The antibody Fv covered a patch of a Caulobacter DUF6894 domain-containing protein where a helix lay alongside a set of strands. Hydrophobic side chains lined the seam between them, with acidic residues on either flank.

Target sequence: MTTFHFDIDSDGAATTEQVDAADAPAAIRQALLLVSEILRDHALCDHTAISLRISVRSQDEQVVWQGSARGLQPVVEDNDVKDPGETRADRPGSNPL

Starting Fv: VH: QVQLVQSGAEVKKPGASVKVSCKASGYSFLASFMHWVRQAPGQGLEWIGYIVIFFGKTYYNQKFKNRVTMTRDTSTSTAYMELSRLRSEDTAVYYCAHQSLLRLGSGSGMDIWGQGTTLTVSS VL: DIQMTQSPSSLSASVGDRVTITCKASQSVSSNGRNYLNWYQQKPGKAPKLLIYAASNLQSGVPSRFSGSGSGTDFTLTISPVQAEDFATYYCQQQYDTPYTFGAGTKLELK

All structures and outcomes here came from a model's predictions and its scoring of the interface, and none was confirmed by experiment. Residues are numbered sequentially along each chain, not by an antibody convention.

In the starting design, the first heavy CDR loop lay against the target helix around E37 and D41. The second reached from target L33 and L34 across to E17 on a strand, while the third met target I38 and D41. The light chain contributed R34, near target D11. This design served as the initial lead.

The first mutant was heavy V52→A/F54→P/G105→Y. V52 had rested on target E17 and F54 on target Q30, L33 and L34, while G105 had no regular partner. It scored far below the start. The model could not place it reliably, plausibly because the second heavy loop lost hydrophobic bulk while proline constrained its backbone.

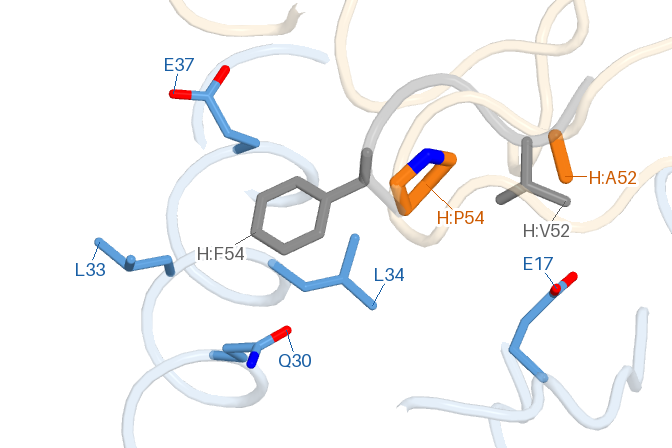
Heavy F54→P/V52→A beside target E17, Q30, L33, L34 and E37, with old side chains gray, new ones orange and target residues blue. In every panel, a dashed line is a polar contact in that particular model; only those that persist from model to model count as bonds in the text.

Heavy F55→M came with light R34→Y/N57→K. F55 had sat among target F6, E17, V19 and L34; R34 had hydrogen-bonded to the backbone of target D11 and touched A13; light N57 lay outside the interface. The predicted loss was large. No dependable pose emerged, and a flexible methionine may have filled the seam poorly, although losing the arginine could also have mattered.

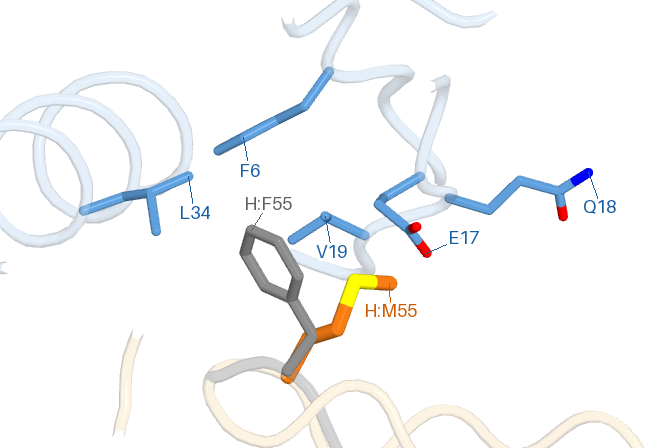
Heavy F55→M, overlaid on the earlier pose, with target F6, E17, Q18, V19 and L34.

In heavy S28→T/L104→G/S106→P, the old S28 had hydrogen-bonded to target E37 and D41, S106 had grazed target S10, D11 and A13, and L104 had no consistent contact. The score was essentially unchanged, so the start remained the current lead. In a shifted pose, T28 touched target D41 without either hydrogen bond, and P106 met target A13. New contacts, including a salt bridge from heavy R103 to target D41, may have offset the losses.

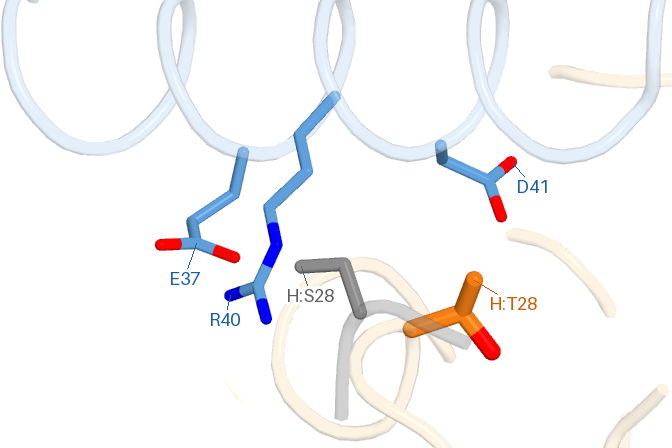
Heavy S28→T with target E37, R40 and D41.

Heavy S100→R/L102→H/L104→Y altered the third loop, where S100 had hydrogen-bonded to target D41 and L102 had lain against target I38, H42 and I50. It scored about level with the start and was not kept. R100 formed a salt bridge with target D41, H102 met target D41 and H42, and Y104 found no partner. The pose moved and heavy Y59 lost its hydrogen bond to target E17, perhaps cancelling any benefit from the charge pair.

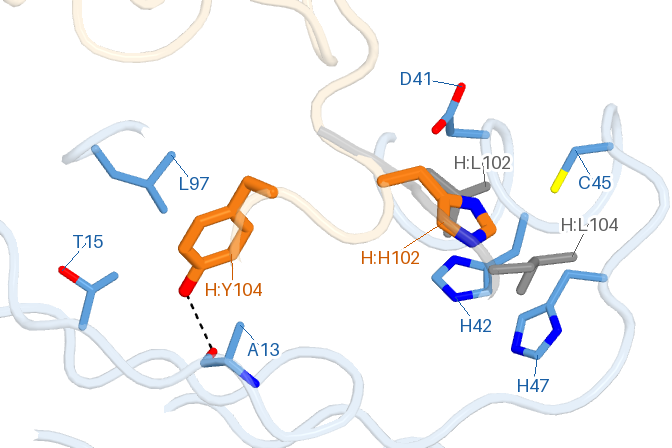
Heavy L104→Y/L102→H, with the old binder overlaid on the new pose, near target A13, T15, D41 and H42.

Heavy K57→N/S106→P replaced two residues that had only brushed the target, K57 at E17 and Q18, and S106 around D11. It was predicted to strengthen binding greatly and became the current lead. The pose shifted, and N57 hydrogen-bonded to target E17 and the Q18 backbone, while heavy Y59 settled against E17. P106 made no lasting contact. A short amide suits an exposed strand backbone, so N57 seemed the likelier cause, though it was not tested alone.

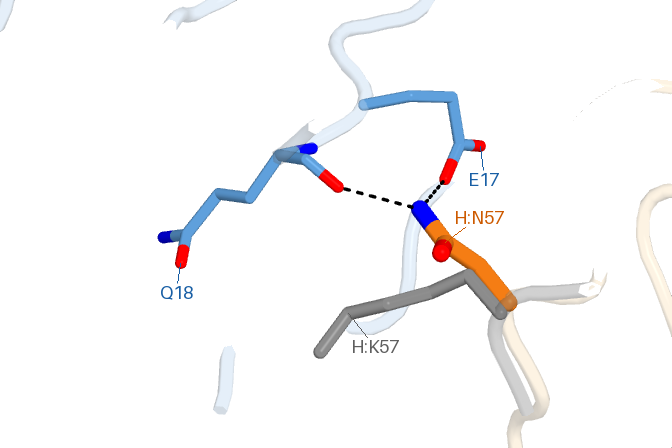
Heavy K57→N with target E17 and Q18.

Heavy G105→I was paired with light S31→Y. The glycine had skimmed target A13, and the serine had no regular partner. This mutant was inferior by the score. I105 scarcely reached the target, while Y31 met D90, R91 and P92 in the target's tail, and heavy S28 lost its hydrogen bond to target E37. Contacts with a probably flexible tail may have been worth little.

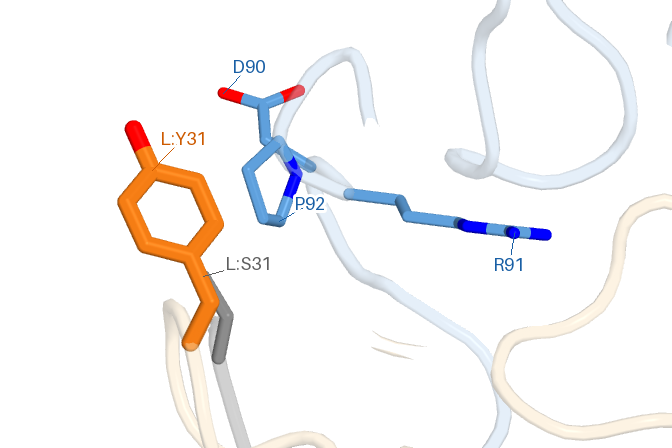
Light S31→Y with target D90, R91 and P92.

Next came heavy A31→S with light N32→D/R34→G. A31 had nestled against target E37, I38 and D41, R34 had held the backbone of target D11 and touched G12 and A13, and N32 had been unengaged. The mutant fell far below the current lead. With no trustworthy pose, one can only suggest that a more negative light loop suited this acidic surface badly, or that serine was too polar for its niche.

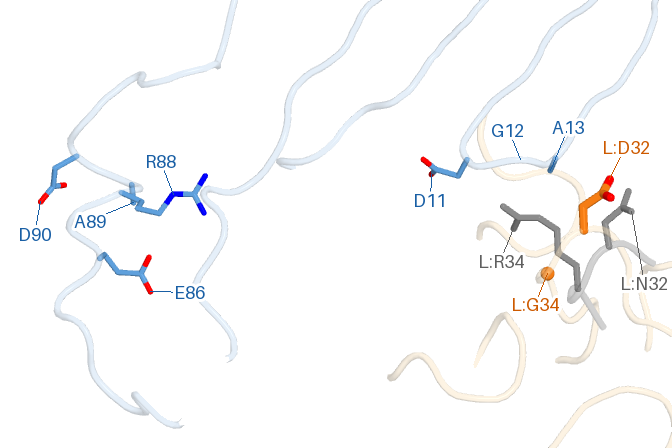
Light R34→G/N32→D with target D11, G12, A13, E86, R88, A89 and D90.

In heavy L30→W/Y50→E, the leucine had leaned on target E37 and the tyrosine had lacked a stable contact. The result was a predicted loss. In the altered pose W30 still touched only E37, and E50 formed a salt bridge with target R91. These contacts did not explain the drop.

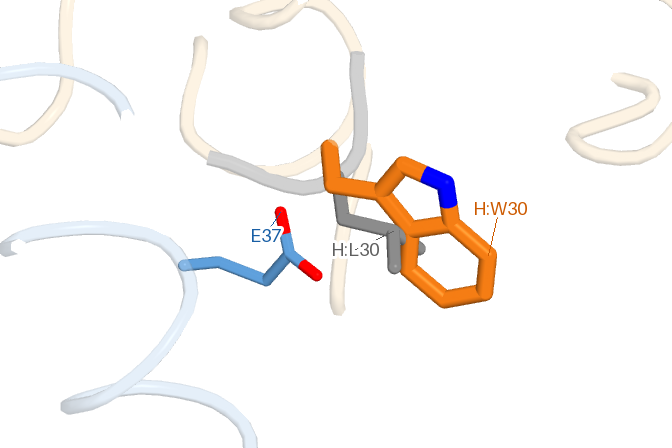
Heavy L30→W with target E37.

Heavy Y27→R/F55→L was combined with light T98→I. Y27 had just reached target D41, F55 had occupied the seam between target F6 and L34, and T98 had no steady partner. Binding was predicted to weaken sharply, and the model settled on no clear pose. As with methionine, leucine may have been a poor substitute for the flat ring, though both came with other mutations.

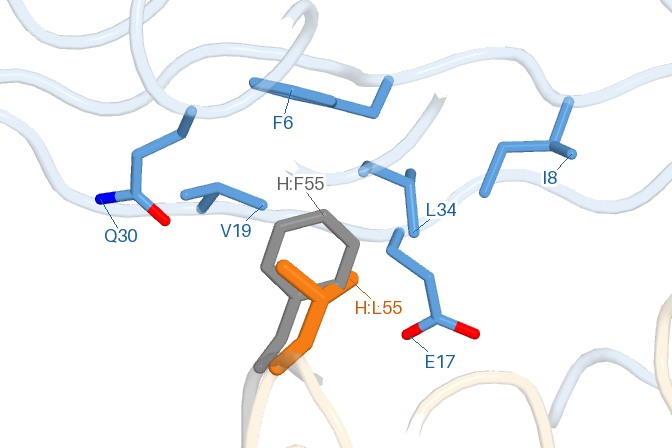
Heavy F55→L, overlaid on the earlier pose, with target F6, I8, E17, V19, Q30 and L34.

Heavy F54→I/N57→R, together with light N32→D, changed the ring on target L33 and L34, the amide bonded to target E17 and Q18, and an unengaged light residue. It scored far below the current lead. Its placement was uncertain, but arginine, like the original lysine, was probably too long to reproduce asparagine's bonds, and branched isoleucine may have fitted the helix poorly.

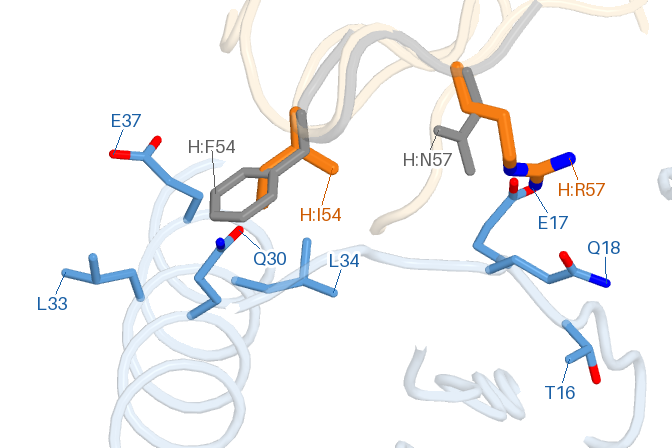
Heavy N57→R/F54→I, overlaid on the earlier pose, with target E17, Q18, L33 and L34.

Heavy S28→G came with light S31→G/T98→I. Only S28 had engaged the target, hydrogen-bonding to E37 and touching D41. This mutant was superior by the score and became the current lead. G28 bonded to target D41 through its backbone, and neither light residue made regular contact. As the pose shifted, heavy Y27 settled on target D41 and L44, heavy L101 gained a backbone hydrogen bond with target S10, and heavy S100 lost its bond to D41. Glycine may have let the loop sit closer to the helix.

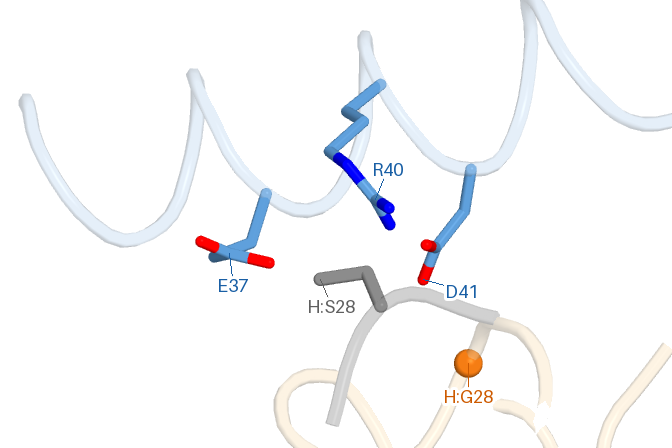
Heavy S28→G with target E37, R40 and D41.

Heavy F33→E/L104→G with light Y36→L replaced three bulky residues, of which only F33 had even grazed the target, at T15 and E17. It brought a predicted gain and took over as the current lead. G104 brushed target S10, D11 and A13, while E33 and L36 found no steady partner. In the new pose, heavy L101 met target L34 but lost its bond to S10, heavy L102 traded target H42 and I50 for S10, and heavy R103 reached target T15. Removing bulk perhaps allowed the third heavy loop to reseat.

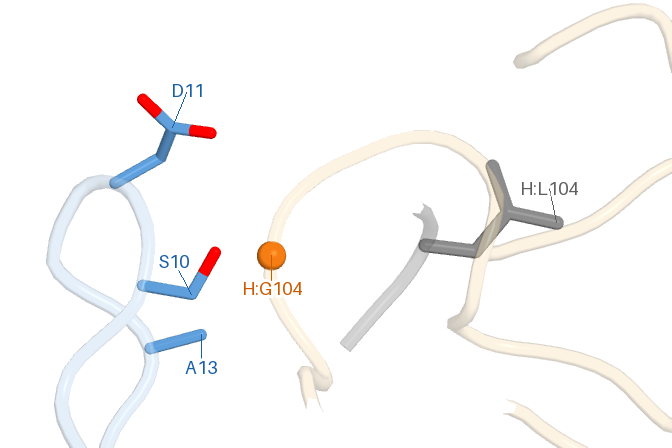
Heavy L104→G, with the old binder overlaid on the new pose, near target S10, D11 and A13.

In heavy Y27→W/G28→P/L30→V, the tyrosine had covered target D41, L44 and C45, the glycine had bonded to D41, and the leucine had touched E37. The predicted loss was large. W27 retained only C45, P28 touched D41 without the hydrogen bond, and V30 stayed on E37, while the shifted pose cost contacts in other loops. Proline, rigid and lacking a backbone NH, was a plausible culprit, as was the larger tryptophan.

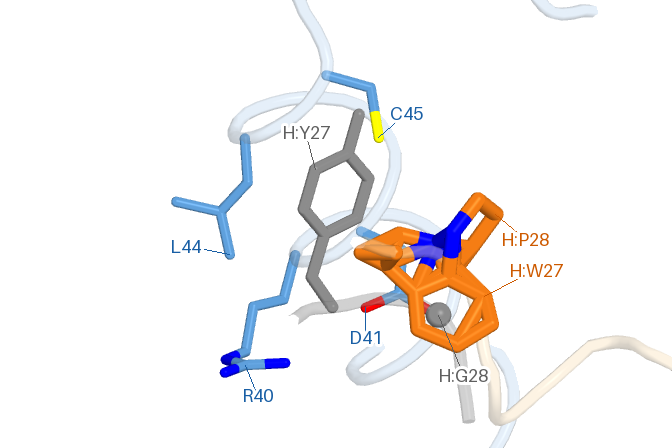
Heavy Y27→W/G28→P with target R40, D41, L44 and C45.

Heavy Y59→R/R103→L replaced a tyrosine that had both lain against and hydrogen-bonded to target E17, and an arginine that had rested on target T15. It was far inferior by the score and gave no reliable pose. A complementary charge may not have made up for the tyrosine's fit, but the two mutations could not be separated.

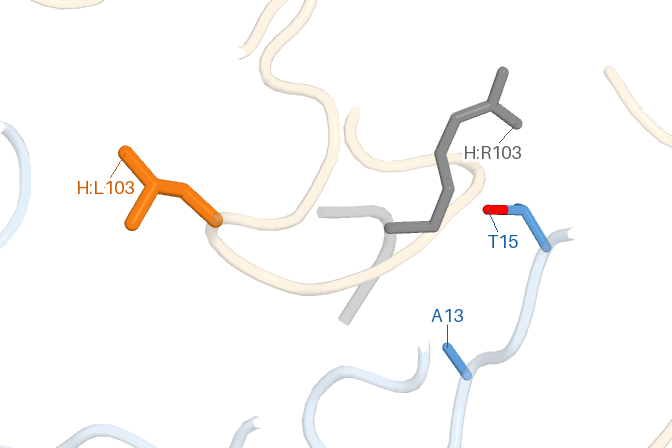
Heavy R103→L, overlaid on the earlier pose, with target A13 and T15.

Heavy F54→L/N57→H/G104→A changed the contact with target L33 and L34, the bonds to target E17 and Q18, and the glycine beside target S10. It was predicted to weaken binding severely. The model could not position it with confidence, suggesting that at least one of these sites was sensitive to side-chain shape.

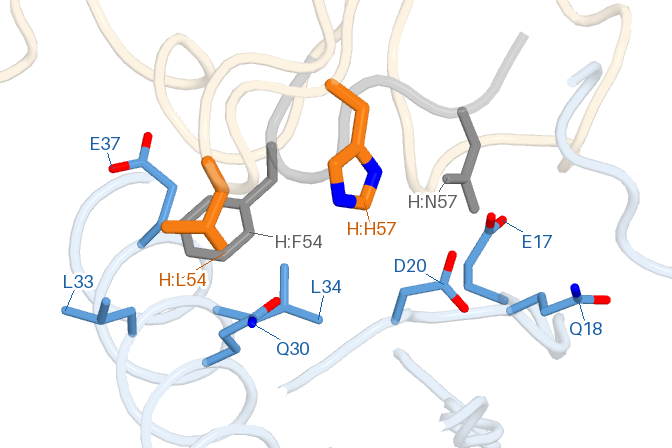
Heavy F54→L/N57→H with target E17, Q18, L33 and L34.

The best design overall carried heavy S28→G/F33→E/K57→N/L104→G/S106→P and light S31→G/Y36→L/T98→I. It scored far above the start, and its interface was modelled with confidence.

Its sequence: VH: QVQLVQSGAEVKKPGASVKVSCKASGYGFLASEMHWVRQAPGQGLEWIGYIVIFFGNTYYNQKFKNRVTMTRDTSTSTAYMELSRLRSEDTAVYYCAHQSLLRGGPGSGMDIWGQGTTLTVSS VL: DIQMTQSPSSLSASVGDRVTITCKASQSVSGNGRNLLNWYQQKPGKAPKLLIYAASNLQSGVPSRFSGSGSGTDFTLTISPVQAEDFATYYCQQQYDIPYTFGAGTKLELK

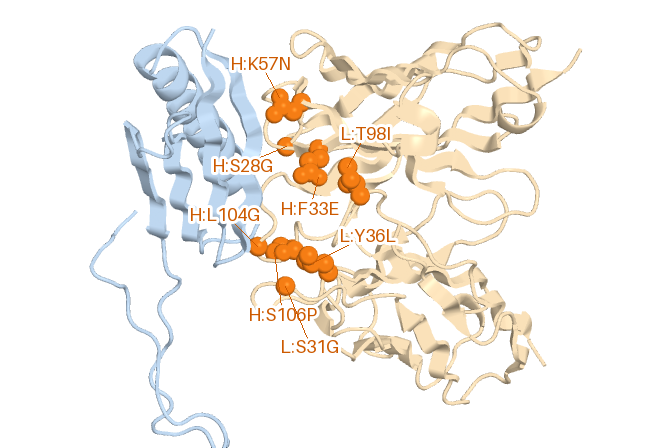
The whole final complex, with the target pale blue, the binder pale orange and side chains that differ from the start as orange spheres.

The predictions favored an interface carried by the heavy chain. At its center, phenylalanines at heavy 54 and 55 covered target L33, L34, F6 and V19, and leucines at heavy 101 and 102 extended that cover to target I8 and I38. Along the strand, target E17 and Q18 were best served by neutral hydrogen-bonding residues, a short amide at heavy 57 and tyrosine at heavy 59. On the helix, the favored arrangement placed heavy Y27 over target L44, the backbone of heavy G28 against target D41, and heavy L30 on target E37. Heavy R103 and light R34 held the rim near target T15 and A13, with a small residue at heavy 104.

Because the mutations came in groups, the warnings are tentative. The scores argued against replacing either central phenylalanine, putting larger residues at heavy 57 or proline at heavy 28, and removing heavy Y59 or the rim arginines. Mutants that added salt bridges or reached the target's tail never scored above the lead of their time, so the predictions favored close fit and well-placed hydrogen bonds over extra charge pairs.